Fitting a minibinder to the acidic surface of a DMP19 domain protein

How does a small protein hold on to a surface that mixes greasy side chains with negative charges? Hydrophobic groups favor burial, while carboxylates give up their water reluctantly unless offered a polar partner. This was the problem posed by a largely helical site on a DNA mimic protein DMP19 C-terminal domain-containing protein from Micromonosporaceae.

The target sequence, possibly a single domain of that protein: MDSVHNLAVDYGVEGVVPADAPLGVAKLAHVHRVFNAIMGGGFGFAMEVIEPVEFEQAIDGFRYLNLVEVADLLAELVRSYGEYGYDERKEESFDALINESALVLDAYRRKAAEEPSDFGL

The starting minibinder, 94 residues long: SNLMGKENYTEEEKEIFFRFLAEVTREQAKKYGFSEKDIEELLEMASKVANSKDLKERLKNFARMVRALSKKAGIPPSEALFIFRDRSKAKFGR

Predicted structure:
């Protein structure tokens, strides 16, 4: 069990990231906050409970983790929802892209191997 | 879609959602050998999810329950999250 990864998950659950959290932990917490909302209740649910700044933070976090396609599609979903409302096809595309429970954990492991100091390691 | 996103529950919908969360809990309890105390703790969390006053509280309660399942089962949080998502899709078609 990755204790650093799980700390970031706990911060995401509570929606509170300490100001002195390591850079990578903060990025990862922002990702998990939004990942939990979308996977738990769908994109429409997430749009109702996640603030715009929290989406911006999650998109940045996905890019930080080198999940660029995920970040780009999420940014498009958020933008298009604000203009056109719910779009089932775009949500299905996003779901297909992230339909792997280990996606974020594996990205964390790769990033932590490259930049351990970003996670206080 | 699953019941997570519906703003206002009738008493029947609260019971349906609670029973869904309880079914997942009992399935995982059998698979991982949870104690009766662990099962009761997860069922208390399921009750909080089903009885949340608004969507933000429901997200928080649900995310806490997912994290608790992860801890008790010794599996990654995202795997626990996908267990609920996959069971919701199987039961409700979404």
């Amino acid at each position: 069990m990755d204790s650093v990864h799980n700390l970031a998950v706990d911060y995401g659950v509570e929606g509170v990231v300490p100001a002195d959290a390591p850079l990578g932990v903060a990025k990862l917490a922002h990702v998990h906050r939004v990942f939990n909302a979308i996977m738990g209740g769908g994109f429409g649910f997430a749009m109702e409970v996640i603030e715009p700044v929290e989406f911006e933070q999650a998109i940045d976090g996905f890019r930080y983790l080198n999940l660029v396609e995920v970040a780009d599609l999420l940014a498009e979903l958020v933008r298009s929802y604000g203009e056109y409302g719910y779009d089932e096809r775009k949500e299905e595309s996003f779901d297909a892209l992230i339909n792997e429970s280990a996606l974020v954990l594996d990205a964390y492991r790769r990033k932590a191997a490259e930049e351990p100091s970003d996670f206080g390691l | 879609s699953n019941l997570m996103g519906k703003e206002n529950y009738t008493e029947e919908e609260k019971e349906i959602f609670f029973r869904f969360l309880a079914e997942v809990t009992r399935e995982q309890a059998k698979k991982y050998g949870f104690s009766e105390k662990d099962i009761e703790e997860l069922l208390e969390m399921a009750s909080k999810v089903a009885n949340s006053k608004d969507l933000k509280e429901r997200l928080k309660n649900f995310a806490r329950m997912v994290r608790a399942l992860s801890k008790k089962a010794g599996i990654p949080p995202s795997e626990a999250l996908f267990i609920f998502r996959d069971r919701s899709k199987a039961k409700f078609g979404r």

All structures and binding effects described here were computed, not measured. Each step made one mutation in the baseline, the best design up to that point, and only mutations that ranked better were carried forward. The starting binder met the target mainly through its helices 3 and 4.

The first step, Asn2Ser, left the ranking about where it was. In a loop at the binder's N-terminus, asparagine only grazed the target's Gly40 and Gly41, and serine did the same. The binder's Met4 lost its packing against Gly40 at no evident cost.

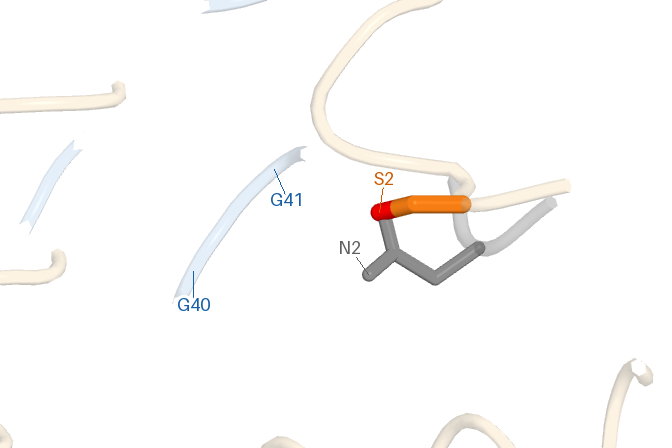
Asn2Ser is shown with the old side chain in gray, the new one in orange and the target's Gly40 and Gly41 in blue. Only one of the repeated predictions is pictured each time, with dashes for its possible hydrogen bonds; the description keeps to bonds found in a majority of the models.

Leu55Pro had a neutral predicted effect. On helix 3, leucine lay against the target's Phe45, Glu48 and Val49, and proline kept all but Val49. Proline often disrupts helices, but this position seemed to accommodate it.

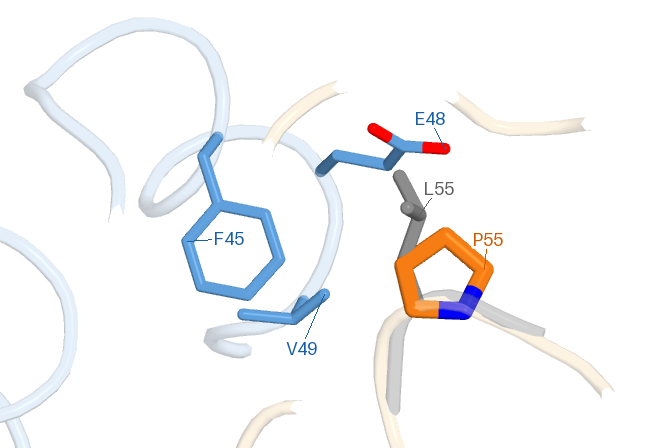
Leu55Pro sits beside the target's Phe45, Glu48 and Val49.

Phe82His ranked far worse. From helix 4, phenylalanine had rested on the target's Phe35 and Met39 and the loop from Asn99 to Ser101. With histidine, the binder could not be placed reliably, so there were no new contacts to read. A smaller, more polar ring was probably a poor match for the hydrophobic part of this patch.

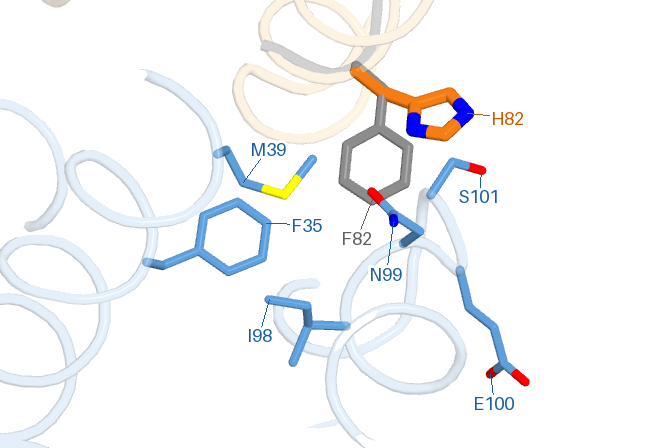
Phe82His is shown among the target's Phe35, Met39 and Ile98 through Ser101.

With Lys60Leu, the modelled interaction got stronger, and the variant became the baseline. The lysine on helix 3 had only skimmed the target's Val13 and Glu14, whereas leucine packed against Glu14. Giving up a positive charge near a glutamate may look costly, but this lysine had formed no salt bridge, and leucine may have fitted better against the glutamate's carbon atoms.

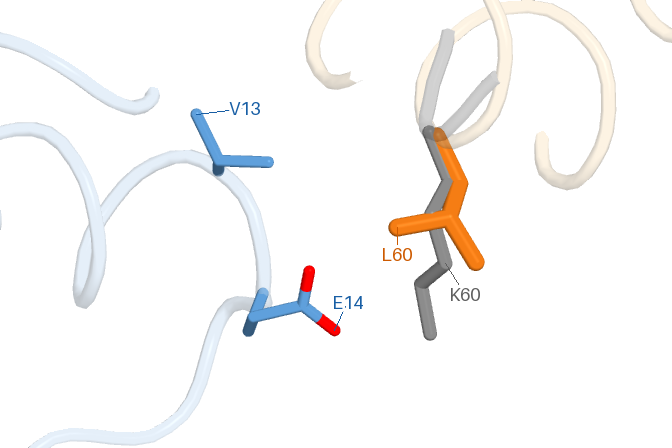
Lys60Leu faces the target's Val13 and Glu14.

Phe34Leu ranked better and was carried forward too. Neither residue at this binder loop position made lasting contact with the target. Elsewhere, the binder's Leu59, Arg64 and Pro76 gained packing against the target's Asn36, Val13 and Met1, respectively, while its Arg67, Pro76 and Pro77 lost packing against Asp10, Leu105 and Asn6. The binder may have settled differently, but the contacts did not clearly explain the gain.

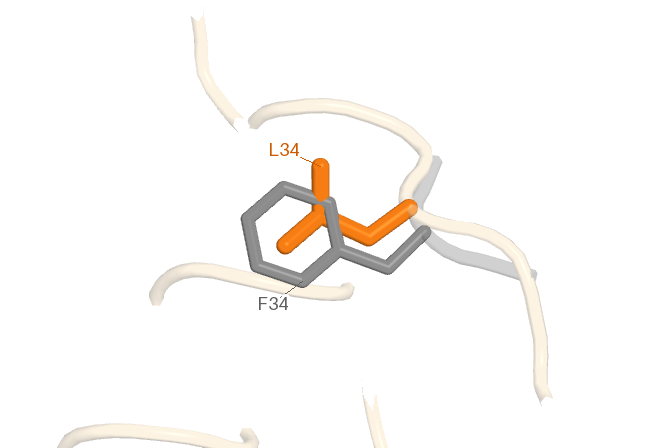
Phe34Leu is shown with no target residue close enough to draw.

Lys56Val was predicted to bind far more weakly. This helix 3 lysine had packed against the target's Val49 and formed a salt bridge with Glu51, and the variant yielded no trustworthy model of the complex. Valine has neither the reach nor the charge for that pairing, and its branched side chain is less at home in a helix, any of which could have contributed.

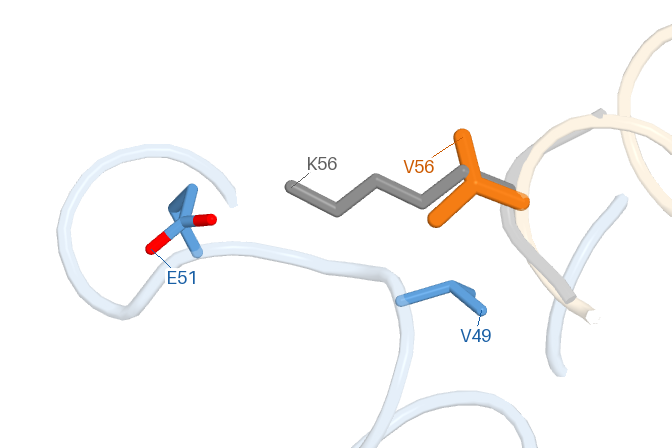
Lys56Val is laid onto the earlier design's pose, next to the target's Val49 and Glu51.

The predicted effect of Ser88Arg was positive, and it joined the baseline. Serine on helix 4 had no stable contact with the target. Arginine hydrogen-bonded to the backbone of the target's Met39 and Gly40 and lay against Gly40 and Gly41. Glycines leave the main chain accessible, which probably suited a long side chain tipped with hydrogen-bond donors. The binder's Asn2 also gained a hydrogen bond to the Gly41 backbone, and its Ala63 gained packing against the target's Asn36, although Arg67 and Pro76 lost their packing against the target's Asn6 and Met1.

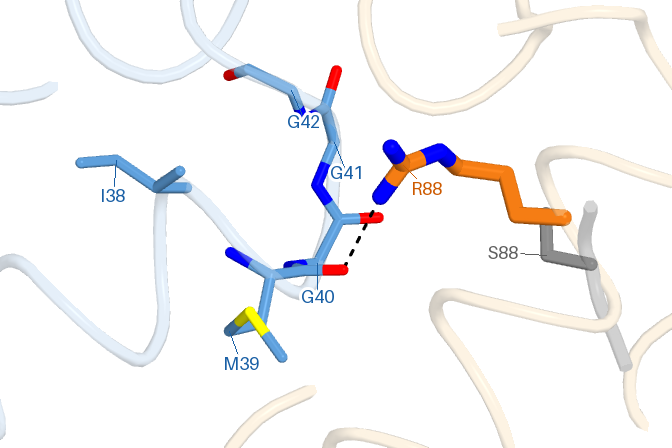
Ser88Arg appears alongside the target's Ile38 through Gly42.

Thr25Ile made no appreciable difference to the ranking. Neither threonine nor the more hydrophobic isoleucine engaged the target from this spot on helix 1.

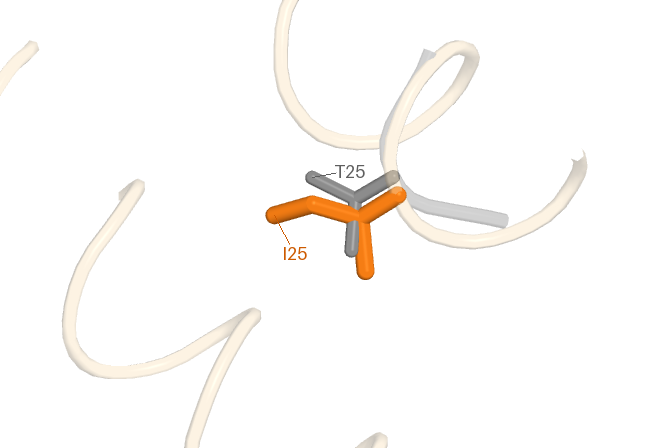
Thr25Ile is shown with no target residue in drawing range.

Arg94Gln ranked level with the baseline. The binder's C-terminal arginine had leaned on the target's Tyr86, and glutamine let that contact go, suggesting that it contributed little.

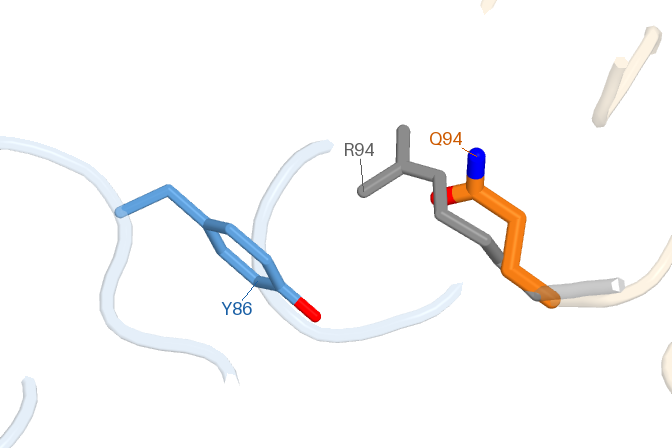
Arg94Gln is shown with the target's Tyr86.

Arg85Ile made the modelled interaction much weaker. From helix 4, arginine had packed against the target's Met39, formed a salt bridge with Asp95 and hydrogen-bonded to Asn99. No dependable binding arrangement emerged for the variant. Isoleucine can supply neither polar interaction, so hydrophobic bulk alone was apparently not enough here.

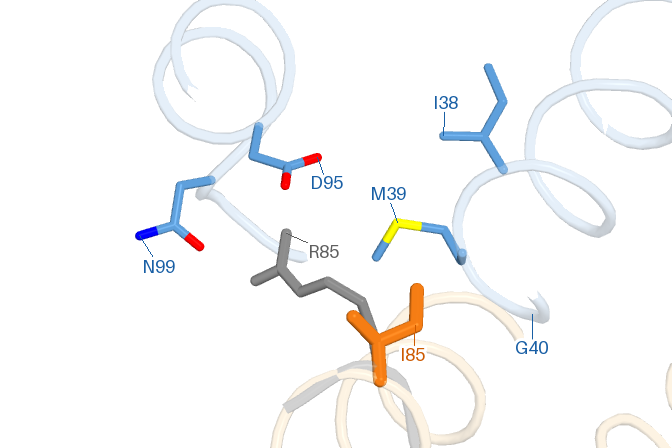
Arg85Ile is laid onto the earlier design's pose, near the target's Met39, Asp95 and Asn99.

Lys89Gly ranked worse. One turn farther along helix 4, lysine had also paired with the target's Asp95. Glycine offered no replacement contact, and the binder's Arg88 lost its packing against the target's Gly40. The missing salt bridge was a likely cause, though glycine may also have loosened the helix.

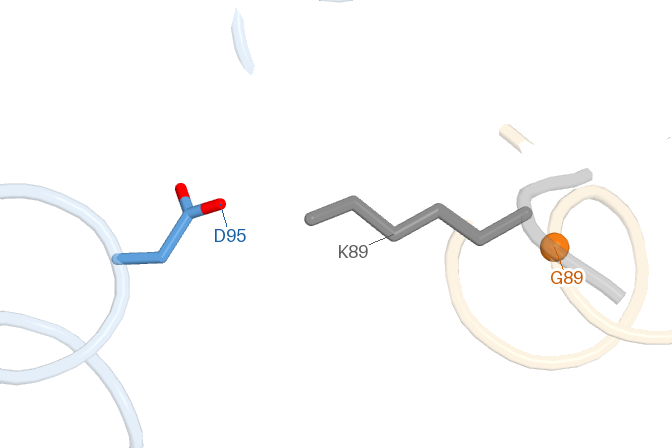
Lys89Gly sits opposite the target's Asp95.

After Arg64Gln, predicted binding was essentially unchanged. Both side chains packed against the target's Val13 from helix 3, and the salt bridge to Glu14 became a hydrogen bond. A neutral polar partner seemed sufficient for this carboxylate.

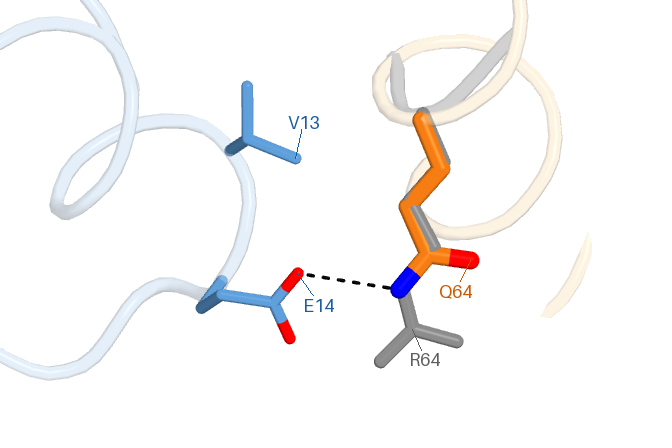
Arg64Gln is drawn with the target's Val13 and Glu14.

Lys71Arg had little predicted effect. The swap preserved a positive charge on helix 3, and both residues made only glancing contact with the target's Asp10.

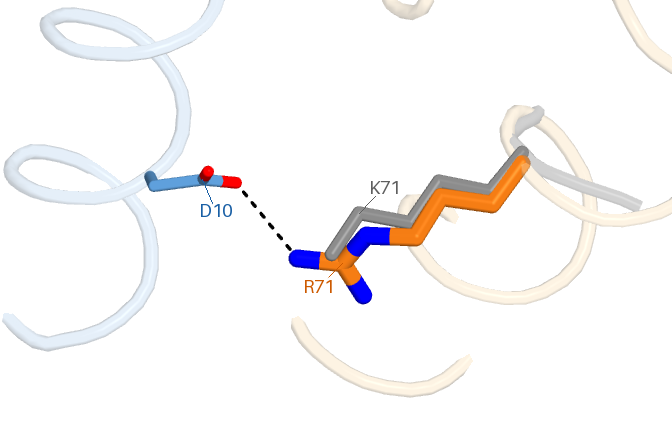
Lys71Arg appears near the target's Asp10.

Arg88Val was predicted to bind more weakly. Valine lost the arginine's hydrogen bonds and packing along the target's Met39 to Gly41. The binder's Asn2 and Ala63 lost the contacts that had arrived with that arginine, and its Lys89 lost the salt bridge to Asp95, while its Pro77 regained packing against the target's Asn6. Both serine and valine had now ranked below arginine, which pointed to a need for reach combined with hydrogen bonding.

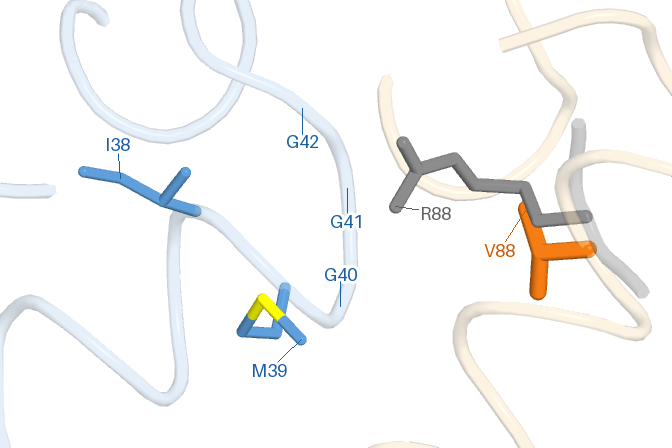
Arg88Val is shown beside the target's Ile38 through Gly42.

Arg94Asn ranked about the same as the baseline. Like glutamine, asparagine at the binder's terminus gave up the packing against the target's Tyr86, a further sign that this contact was dispensable.

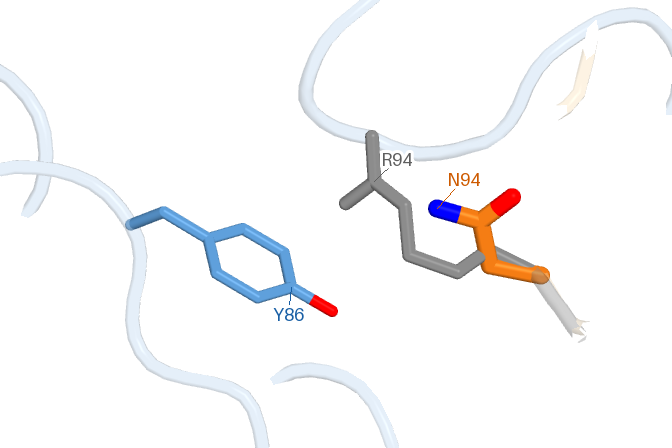
Arg94Asn is drawn with the target's Tyr86.

With Phe62His, the modelled interaction held steady. Phenylalanine on helix 3 had packed against the target's Gly40, which histidine merely brushed. The same substitution had been very costly at binder position 82, perhaps because that ring covered hydrophobic side chains while this one met only a glycine.

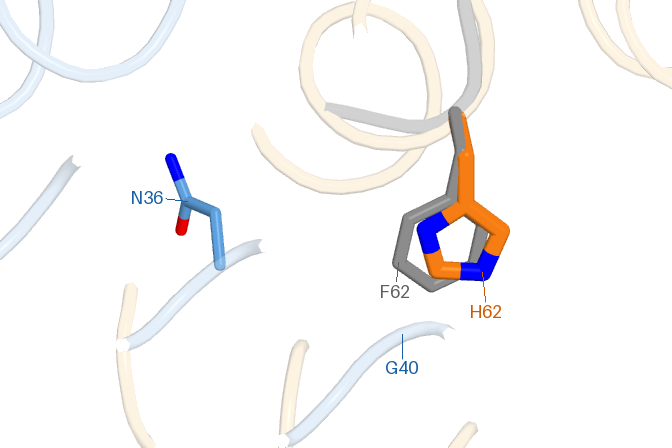
Phe62His lies near the target's Asn36 and Gly40.

Glu79His was neutral in the ranking. Removing a negative charge might be expected to help against an acidic target, but both side chains on helix 4 scarcely reached the target's Ser101.

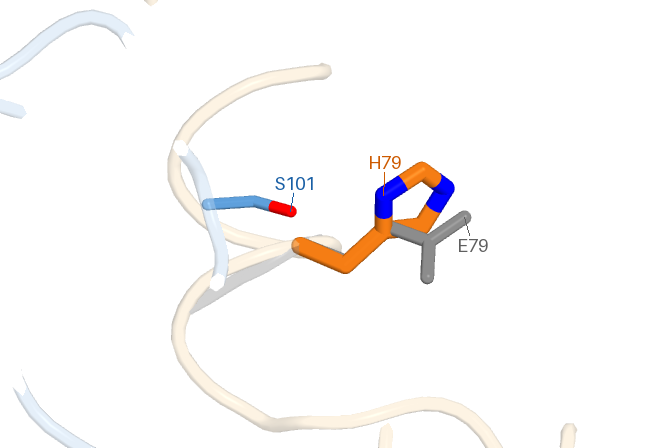
Glu79His is shown with the target's Ser101.

The best design overall carried Phe34Leu/Lys60Leu/Ser88Arg. It ranked far better than the start, and its interface was predicted with confidence.

Its sequence: SNLMGKENYTEEEKEIFFRFLAEVTREQAKKYGLSEKDIEELLEMASKVANSKDLKERLLNFARMVRALSKKAGIPPSEALFIFRDRRKAKFGR

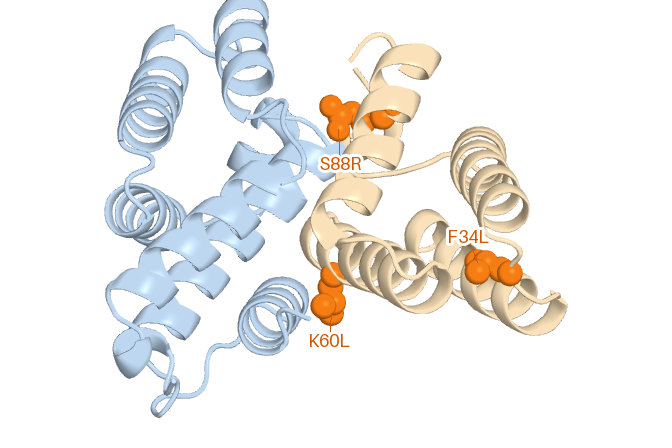
The final complex has the target in pale blue and the binder in pale orange, with side chains that differ from the start as orange spheres.

Against this target, the predictions favored hydrophobic packing combined with long, well-placed basic side chains. On binder helix 4, that meant phenylalanine at 82 against the target's Phe35 and Met39, arginine at 85 for Asp95 and Asn99, arginine at 88 for the backbone of Met39 and Gly40, and lysine at 89 for Asp95. On helix 3, it meant lysine at 56 for the target's Val49 and Glu51, and leucine at 60 against Glu14. Leucine was also preferred at binder position 34, apparently indirectly. The binder's Leu59 and Leu81 added hydrophobic packing but were never varied.

The predictions disfavored a polar ring at 82 and shorter, uncharged residues at 56, 85, 88 and 89. Binder positions 2, 25, 55, 62, 64, 71, 79 and 94 tolerated the substitutions tried. Even on this acidic surface, positive charge seemed to be favored only where the side chain reached a specific partner.